Biochemist: How does the starting nanobody sit on its target, a D-Ala-D-Ala carboxypeptidase family metallohydrolase from Fusobacterium?

Starting design: QVQLQESGGGLVQAGGSLRLSCAASGTSSSISNMGWYRQAPGKQREWVAGIGYLGNTEYADFVKGRFTISRDNAKNTVFLQMNSLKPEDTAVYYCNRMRGGRPDPGSPWGKGTQVTVSS

Target: MKKSYFTVEEISRSEMANKSNIKNIPNRLELHNIETITIPQMNIIREFLGVPIIVNSGYRCKELNRKVGGVYNSKHLEGLAVDGIPKGLNLRECWNKLRDSKYASLLDQCILYEKRGFIHFGFTVGIPRQQFFEK

Modelled complex:
Amino acid sequence: MKKSYFTVEEISRSEMANKSNIKNIPNRLELHNIETITIPQMNIIREFLGVPIIVNSGYRCKELNRKVGGVYNSKHLEGLAVDGIPKGLNLRECWNKLRDSKYASLLDQCILYEKRGFIHFGFTVGIPRQQFFEK
Amino acid sequence: QVQLQESGGGLVQAGGSLRLSCAASGTSSSISNMGWYRQAPGKQREWVAGIGYLGNTEYADFVKGRFTISRDNAKNTVFLQMNSLKPEDTAVYYCNRMRGGRPDPGSPWGKGTQVTVSS
Repeated sequence: MKKSYFTVEEISRSEMANKSNIKNIPNRLELHNIETITIPQMNIIREFLGVPIIVNSGYRCKELNRKVGGVYNSKHLEGLAVDGIPKGLNLRECWNKLRDSKYASLLDQCILYEKRGFIHFGFTVGIPRQQFFEK
Repeated sequence: QVQLQESGGGLVQAGGSLRLSCAASGTSSSISNMGWYRQAPGKQREWVAGIGYLGNTEYADFVKGRFTISRDNAKNTVFLQMNSLKPEDTAVYYCNRMRGGRPDPGSPWGKGTQVTVSS
């Protein structure tokens, strides 16, 4: 069995939280989402893309989400989202490759932030919507 | 292209059970999110239950607690175990690929399997 490419620590890491003295620690339900949904699905996506994905932002507690201007119902609050930067492939090409593959079925929302330089990988405890769009 | 074949329907008395199967063939069927739908004569097709690629499930309120959706990804097969059947469950049952509780656009419907529940 292959090792995980992502850890709870990596998903929860935030420079903004450190600078703002915010404790960005998932509760039991949020941790469950990270371990059973987000990390396993990110591992599949990472394998498919074939390049490292640097986690720019993962889990956000409510205080951190407010600080970074996140919406009140952000999937980051539930531990069900990762903003990531693929290394070694063009960002739009990664987004297109994922959208056009069978692995699109893993994603509730997959948002290309081309000018900001990352992809938002959104997951769900329900049935994924497979929504691919740009912002 | 995905081809879908429903089976396992039949005539059963109220309170009885049936197990429906949906065999999927063709490209990429093994990782699709799947759902069961039903259509009674003169009514619109309605969603019954769904199951995600990783096995997470959702149910319509009118069947919650009586029906169980499951899948065997190695066989590209989805199942609907129907218990405590009522005459109101009489319909043709279909499976299809789904997105967020809705049929995947462009995914063709199969022939369905008739379920008839007598009182």

Structural biologist: Every structure and binding effect here is inferred by computation, not measured. Numbering runs sequentially along each chain, with no antibody scheme.

In CDR1, Ile31 rests against target Lys102 and hydrogen-bonds through its backbone to target Ser105, while Asn33 hydrogen-bonds to the target's Ser105 backbone and Gln130. In CDR2, Tyr53 and Leu54 meet the target's helical residues Leu106 and Gln41, and Asn56 bonds to a target loop's backbone at Val125 and Gly126. Binder Asn33, Glu58 and Met98 gather around that loop's Ile127. In CDR3, Arg99 lies against target Gln130, and Gly100 pairs backbones with target Pro128.

Biochemist: What happens with Y53L and S107T?

Structural biologist: They give a predicted gain, and this mutant becomes the working design. The tyrosine leans on target Leu106, whereas the smaller leucine only grazes target Lys102, Ser105 and Leu106. Binder position 107 makes no lasting contact either way. Binder Glu58 picks up target Gly126, and binder Arg99 eases off target Gln130. Less bulk may help the loop settle, but neither edit can be credited alone.

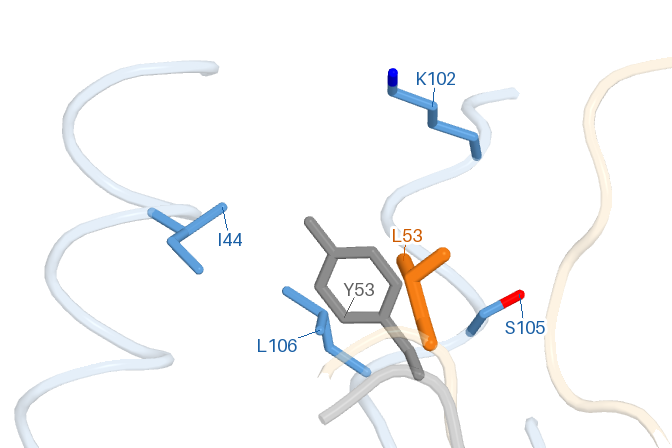
Y53L beside target Ile44, Lys102, Ser105 and Leu106, with the old side chain gray, the new one orange and target residues blue. Each close-up shows one of several predicted models, with close polar atoms joined by dashes; only those that persist from model to model count as bonds in the text.

Biochemist: And G100Y, in CDR3?

Structural biologist: It is predicted to be harmless but no improvement, so glycine stays. The backbone hydrogen bond moves from target Pro128 to Arg129, and the ring meets target Gln131. Binder Asn33 loses its bond to target Gln130, so the gains and losses may cancel.

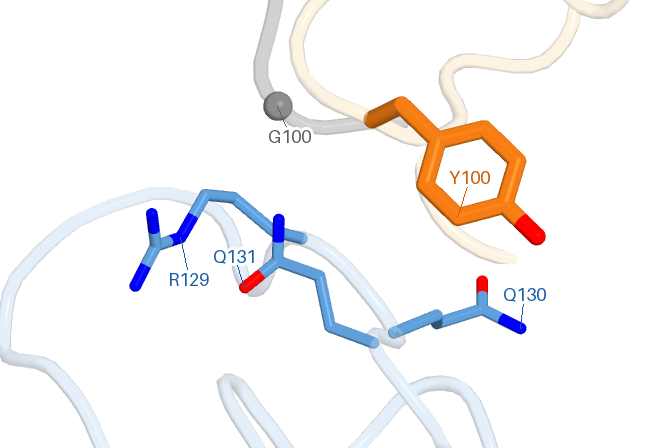
G100Y near target Arg129, Gln130 and Gln131, with the old binder laid onto the new pose.

Biochemist: What about G52V with M98N?

Structural biologist: That is a large predicted loss. In the working design, Gly52 skims target Ile127 and Met98 presses against it, but the mutant cannot be placed reliably. Valine may crowd the site, and polar asparagine may be a poor partner for isoleucine.

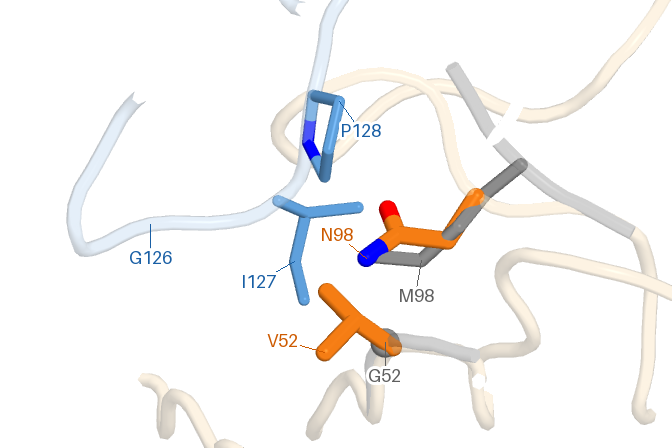
G52V and M98N laid onto the earlier design's pose, near target Gly126, Ile127 and Pro128.

Biochemist: How does M98I fare?

Structural biologist: It is predicted to strengthen binding and joins the working design. Both side chains sit against target Ile127, so the partner is unchanged. Isoleucine is hydrophobic like methionine but branched and less flexible, which may give a snugger fit with less freedom lost on binding.

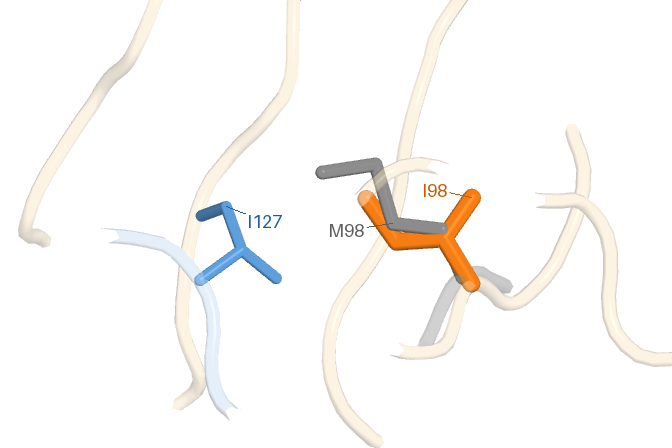
M98I beside target Ile127.

Biochemist: What do S30Q and L54S do?

Structural biologist: They are predicted to be very harmful. Binder position 30 just brushes target Lys102 before and after. Binder Leu54, however, nestles among target Gln41, Ile44 and Leu106, and serine offers only a hydrogen bond to Gln41. Binder Gly100 also switches to target Arg129, as binder Asn33 bonds to target Pro128's backbone. Lost hydrophobic packing is the likeliest cause, though the edits are not separated.

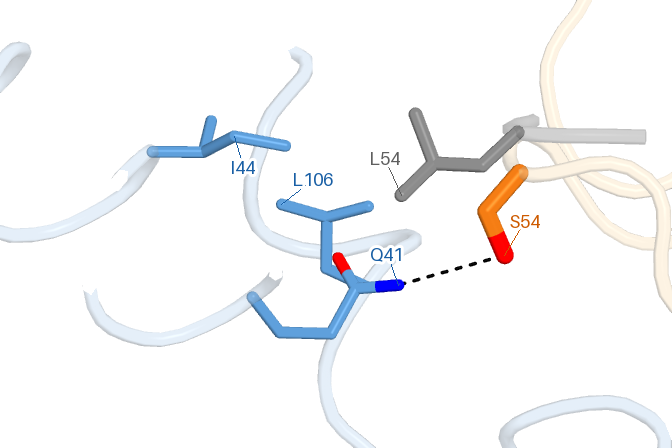
L54S beside target Gln41, Ile44 and Leu106.

Biochemist: And N56I, further along CDR2?

Structural biologist: This mutant is inferior by the score. Asparagine hydrogen-bonds to the backbone of target Gly126, while isoleucine can only rest against it. Binder Asn33 trades target Gln130 for the Pro128 backbone, and binder Gly100 shifts to target Arg129. This stretch of target backbone seems to prefer a polar partner.

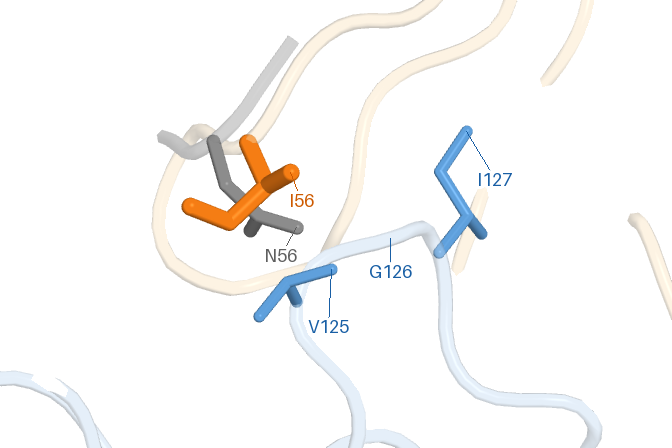
N56I beside target Val125, Gly126 and Ile127.

Biochemist: Suppose the edits are N56L and R99G.

Structural biologist: Binding is predicted to weaken sharply, and no dependable pose emerges. Leucine's side chain cannot replace the hydrogen bond to target Gly126. Binder Arg99 makes only glancing contact with target Pro128, Arg129 and Gln130, but glycine there could loosen CDR3. Either edit may contribute.

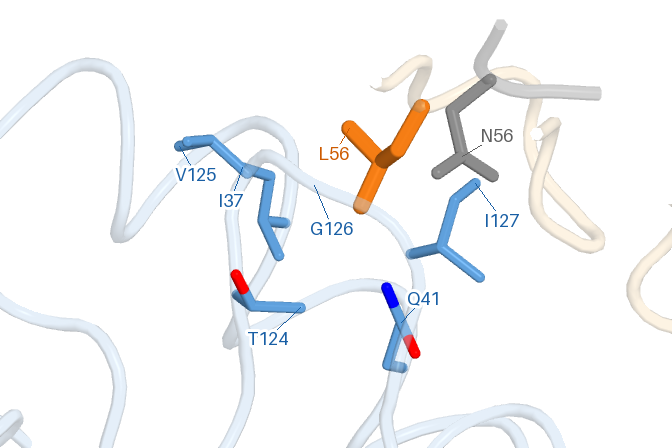
N56L with target Ile37, Gln41, Thr124, Val125, Gly126 and Ile127.

Biochemist: What comes of reversing a charge with E58R?

Structural biologist: A predicted loss. Both residues lie along target Gly126 and Ile127, but only glutamate hydrogen-bonds to the Ile127 backbone. A carboxylate can accept a bond from a backbone amide and arginine's side chain cannot, which may explain it. Binder Asn33 also releases target Gln130, and binder Gly100 moves to target Arg129.

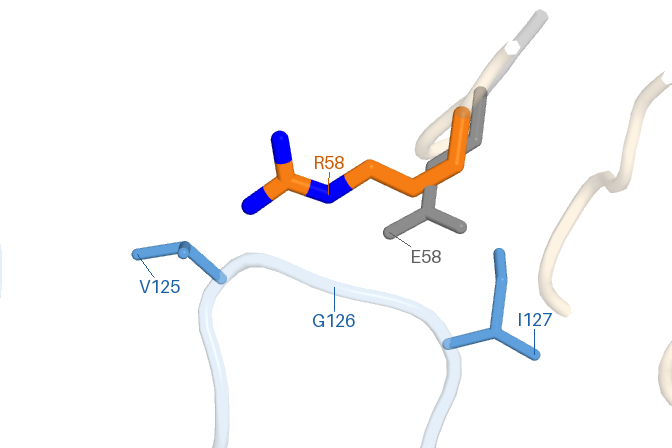
E58R beside target Val125, Gly126 and Ile127.

Biochemist: How about S32A with I51V?

Structural biologist: The pair is predicted to be harmful. Binder Ser32 lightly touches target Ser105 and Gln130, and alanine reaches only Ser105. Binder position 51 stays at the fringe of target Ile127. Binder Asn33 loses target Gln130 and binder Gly100 switches to target Arg129, but that also happens in the harmless G100Y mutant, so the contacts don't settle the cause.

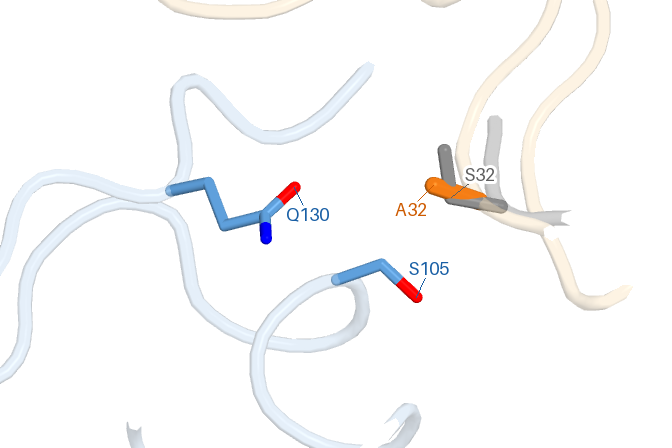
S32A beside target Ser105 and Gln130.

Biochemist: And S32G with G101R?

Structural biologist: They bring a large predicted gain, and both enter the working design. Binder Gly32 keeps a faint contact with target Ser105 but not Gln130. Binder Gly101 grazes target Ile127, whereas arginine finds no consistent partner, and binder Glu58 comes off target Gly126. These contacts don't explain the gain. Glycine might let CDR1 adopt a better shape, or arginine might alter CDR3.

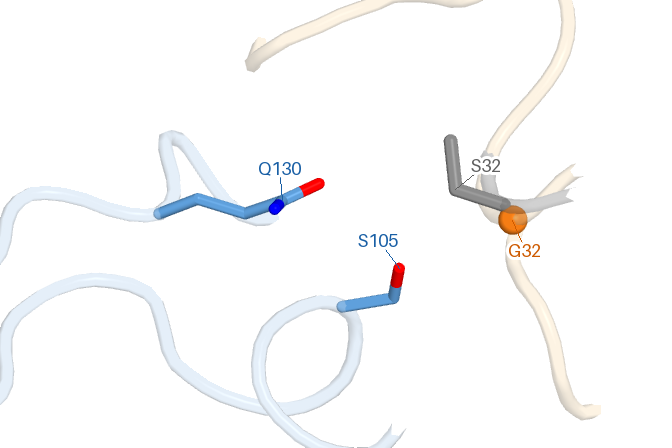
S32G beside target Ser105 and Gln130.

Biochemist: What follows from G32D and G100N?

Structural biologist: The mutant is far inferior by the score. Aspartate presses more closely on target Ser105, and asparagine swaps the backbone bond from target Pro128 to Arg129 while also bonding to target Gln131. Binder Arg101 forms a salt bridge with target Asp108 but approaches the like charge of target Arg129. Although binder Glu58 regains target Gly126, binder Ser30, Asn33 and Leu53 lose their holds on target Lys102, Gln130 and Ser105, respectively. The new contacts apparently fail to repay that disruption.

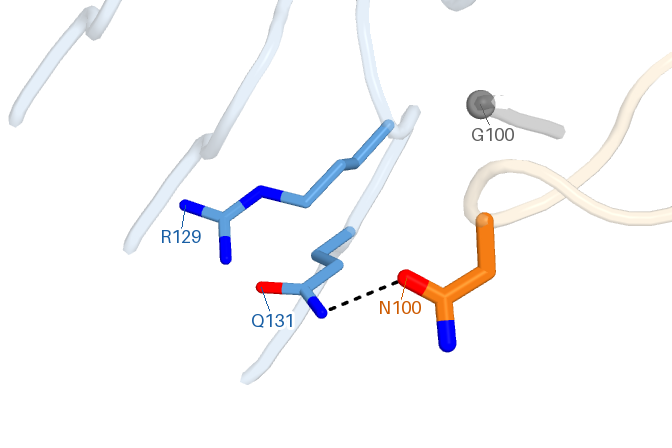
G100N near target Arg129 and Gln131, with the old binder laid onto the new pose.

Biochemist: What about L54I and N56D?

Structural biologist: Together they are predicted to weaken binding greatly, leaving no trustworthy pose. Isoleucine branches nearer the backbone and may fit poorly where leucine meets target Gln41, Ile44 and Leu106. Aspartate lacks asparagine's donor group and could repel backbone oxygens around target Gly126. Their shares of the loss are unknown.

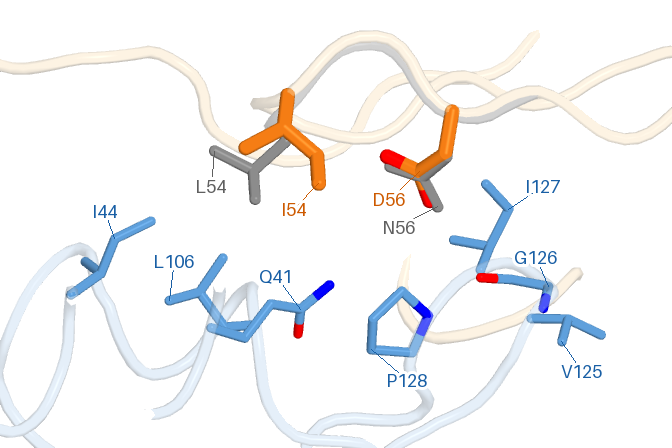
L54I and N56D laid onto the earlier design's pose, near target Gln41, Ile44, Leu106 and Val125 through Pro128.

Biochemist: How does G100F compare?

Structural biologist: It is a predicted loss. The backbone bond to target Pro128 survives and the ring adds packing against target Arg129, so the contacts offer no clear reason. Tyrosine is tolerated here in an earlier working design, so bulk alone is an incomplete explanation.

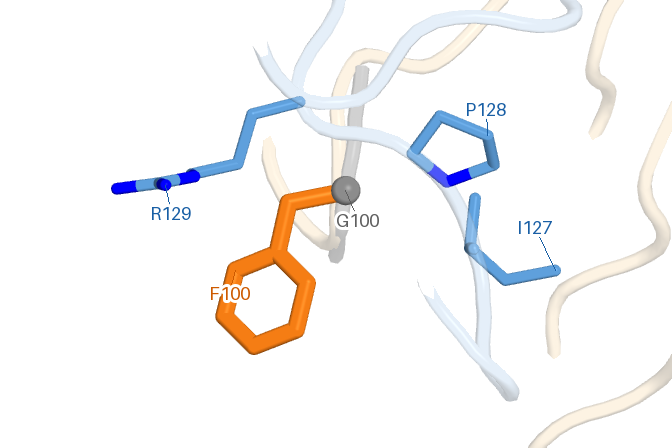
G100F beside target Ile127, Pro128 and Arg129.

Biochemist: And N33E with N56D?

Structural biologist: These edits are predicted to be severely harmful, and the mutant's position on the target is uncertain. In the working design, Asn33 touches target Ile127 and bonds to target Gln130 and the Ser105 backbone, while binder Asn56 bonds to target Gly126. Replacing both amides with acids removes donors and may bury charge. N56D recurs in large losses, but never appears alone.

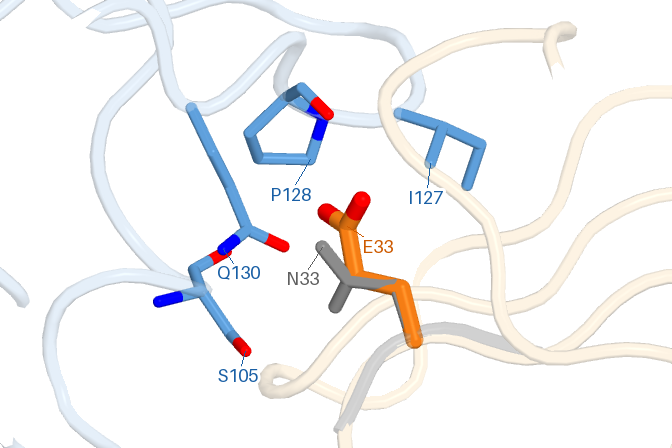
N33E laid onto the earlier design's pose, near target Ser105, Ile127, Pro128 and Gln130.

Biochemist: What does L54N do?

Structural biologist: It is predicted to weaken binding. Asparagine leaves leucine's site among target Gln41, Ile44 and Leu106 and lies against target Pro128. Binder Asn56 adds a bond to target Val125's backbone, while binder Glu58 gains contact with target Gly126 but loses its bond to target Ile127. With size roughly preserved, this suggests that position 54 needs hydrophobic character.

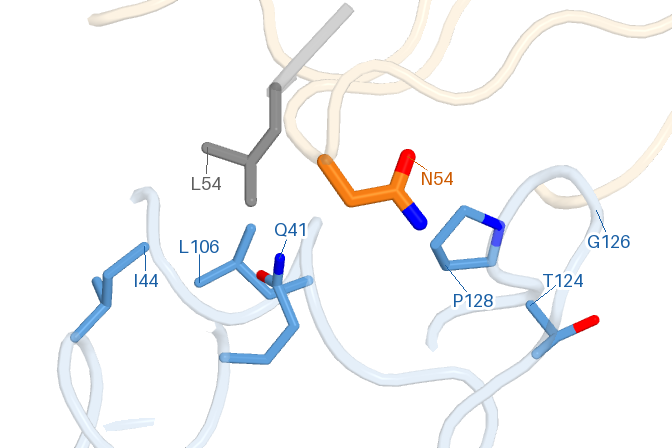
L54N with target Gln41, Ile44, Leu106, Thr124, Gly126 and Pro128.

Biochemist: Which design comes out best overall?

Structural biologist: The one carrying S32G, Y53L, M98I, G101R and S107T. It is far superior to the start by the score, and its interface is confidently predicted.

Final design: QVQLQESGGGLVQAGGSLRLSCAASGTSSSIGNMGWYRQAPGKQREWVAGIGLLGNTEYADFVKGRFTISRDNAKNTVFLQMNSLKPEDTAVYYCNRIRGRRPDPGTPWGKGTQVTVSS

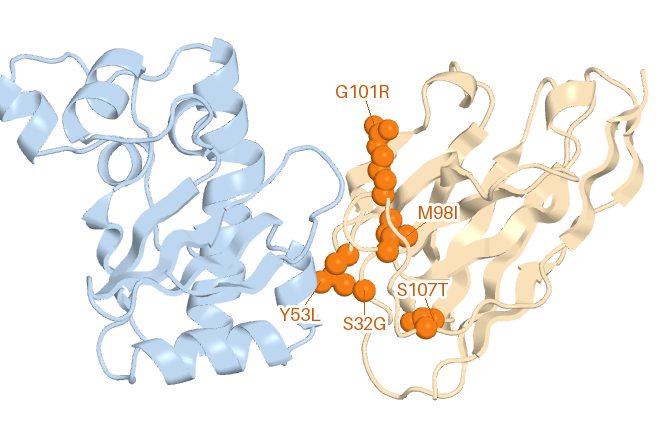
The whole final complex, with the target pale blue, the binder pale orange and side chains that differ from the start as orange spheres.

Biochemist: So what does this target want from a binder?

Structural biologist: The predictions favor hydrophobic anchors: binder Leu54 among target Gln41, Ile44 and Leu106, and binder Ile98 on target Ile127. Around them, they favor side chains that hydrogen-bond to the target's backbone, with binder Asn33 reaching Ser105, binder Asn56 reaching Gly126 and binder Glu58 reaching Ile127. Binder Gly100 pairs with target Pro128, and no replacement tried improves on it. Binder Gly32 with Arg101, and Leu53 with Thr107, are favored as pairs, for unclear reasons.

On the binder, the predictions argue against polar residues at 54, hydrophobic ones at 56 and arginine at 58. Less certainly, because those edits come paired, they disfavor acids at 32, 33 and 56, valine at 52 and asparagine at 98. Extra contacts alone do not promise a predicted gain.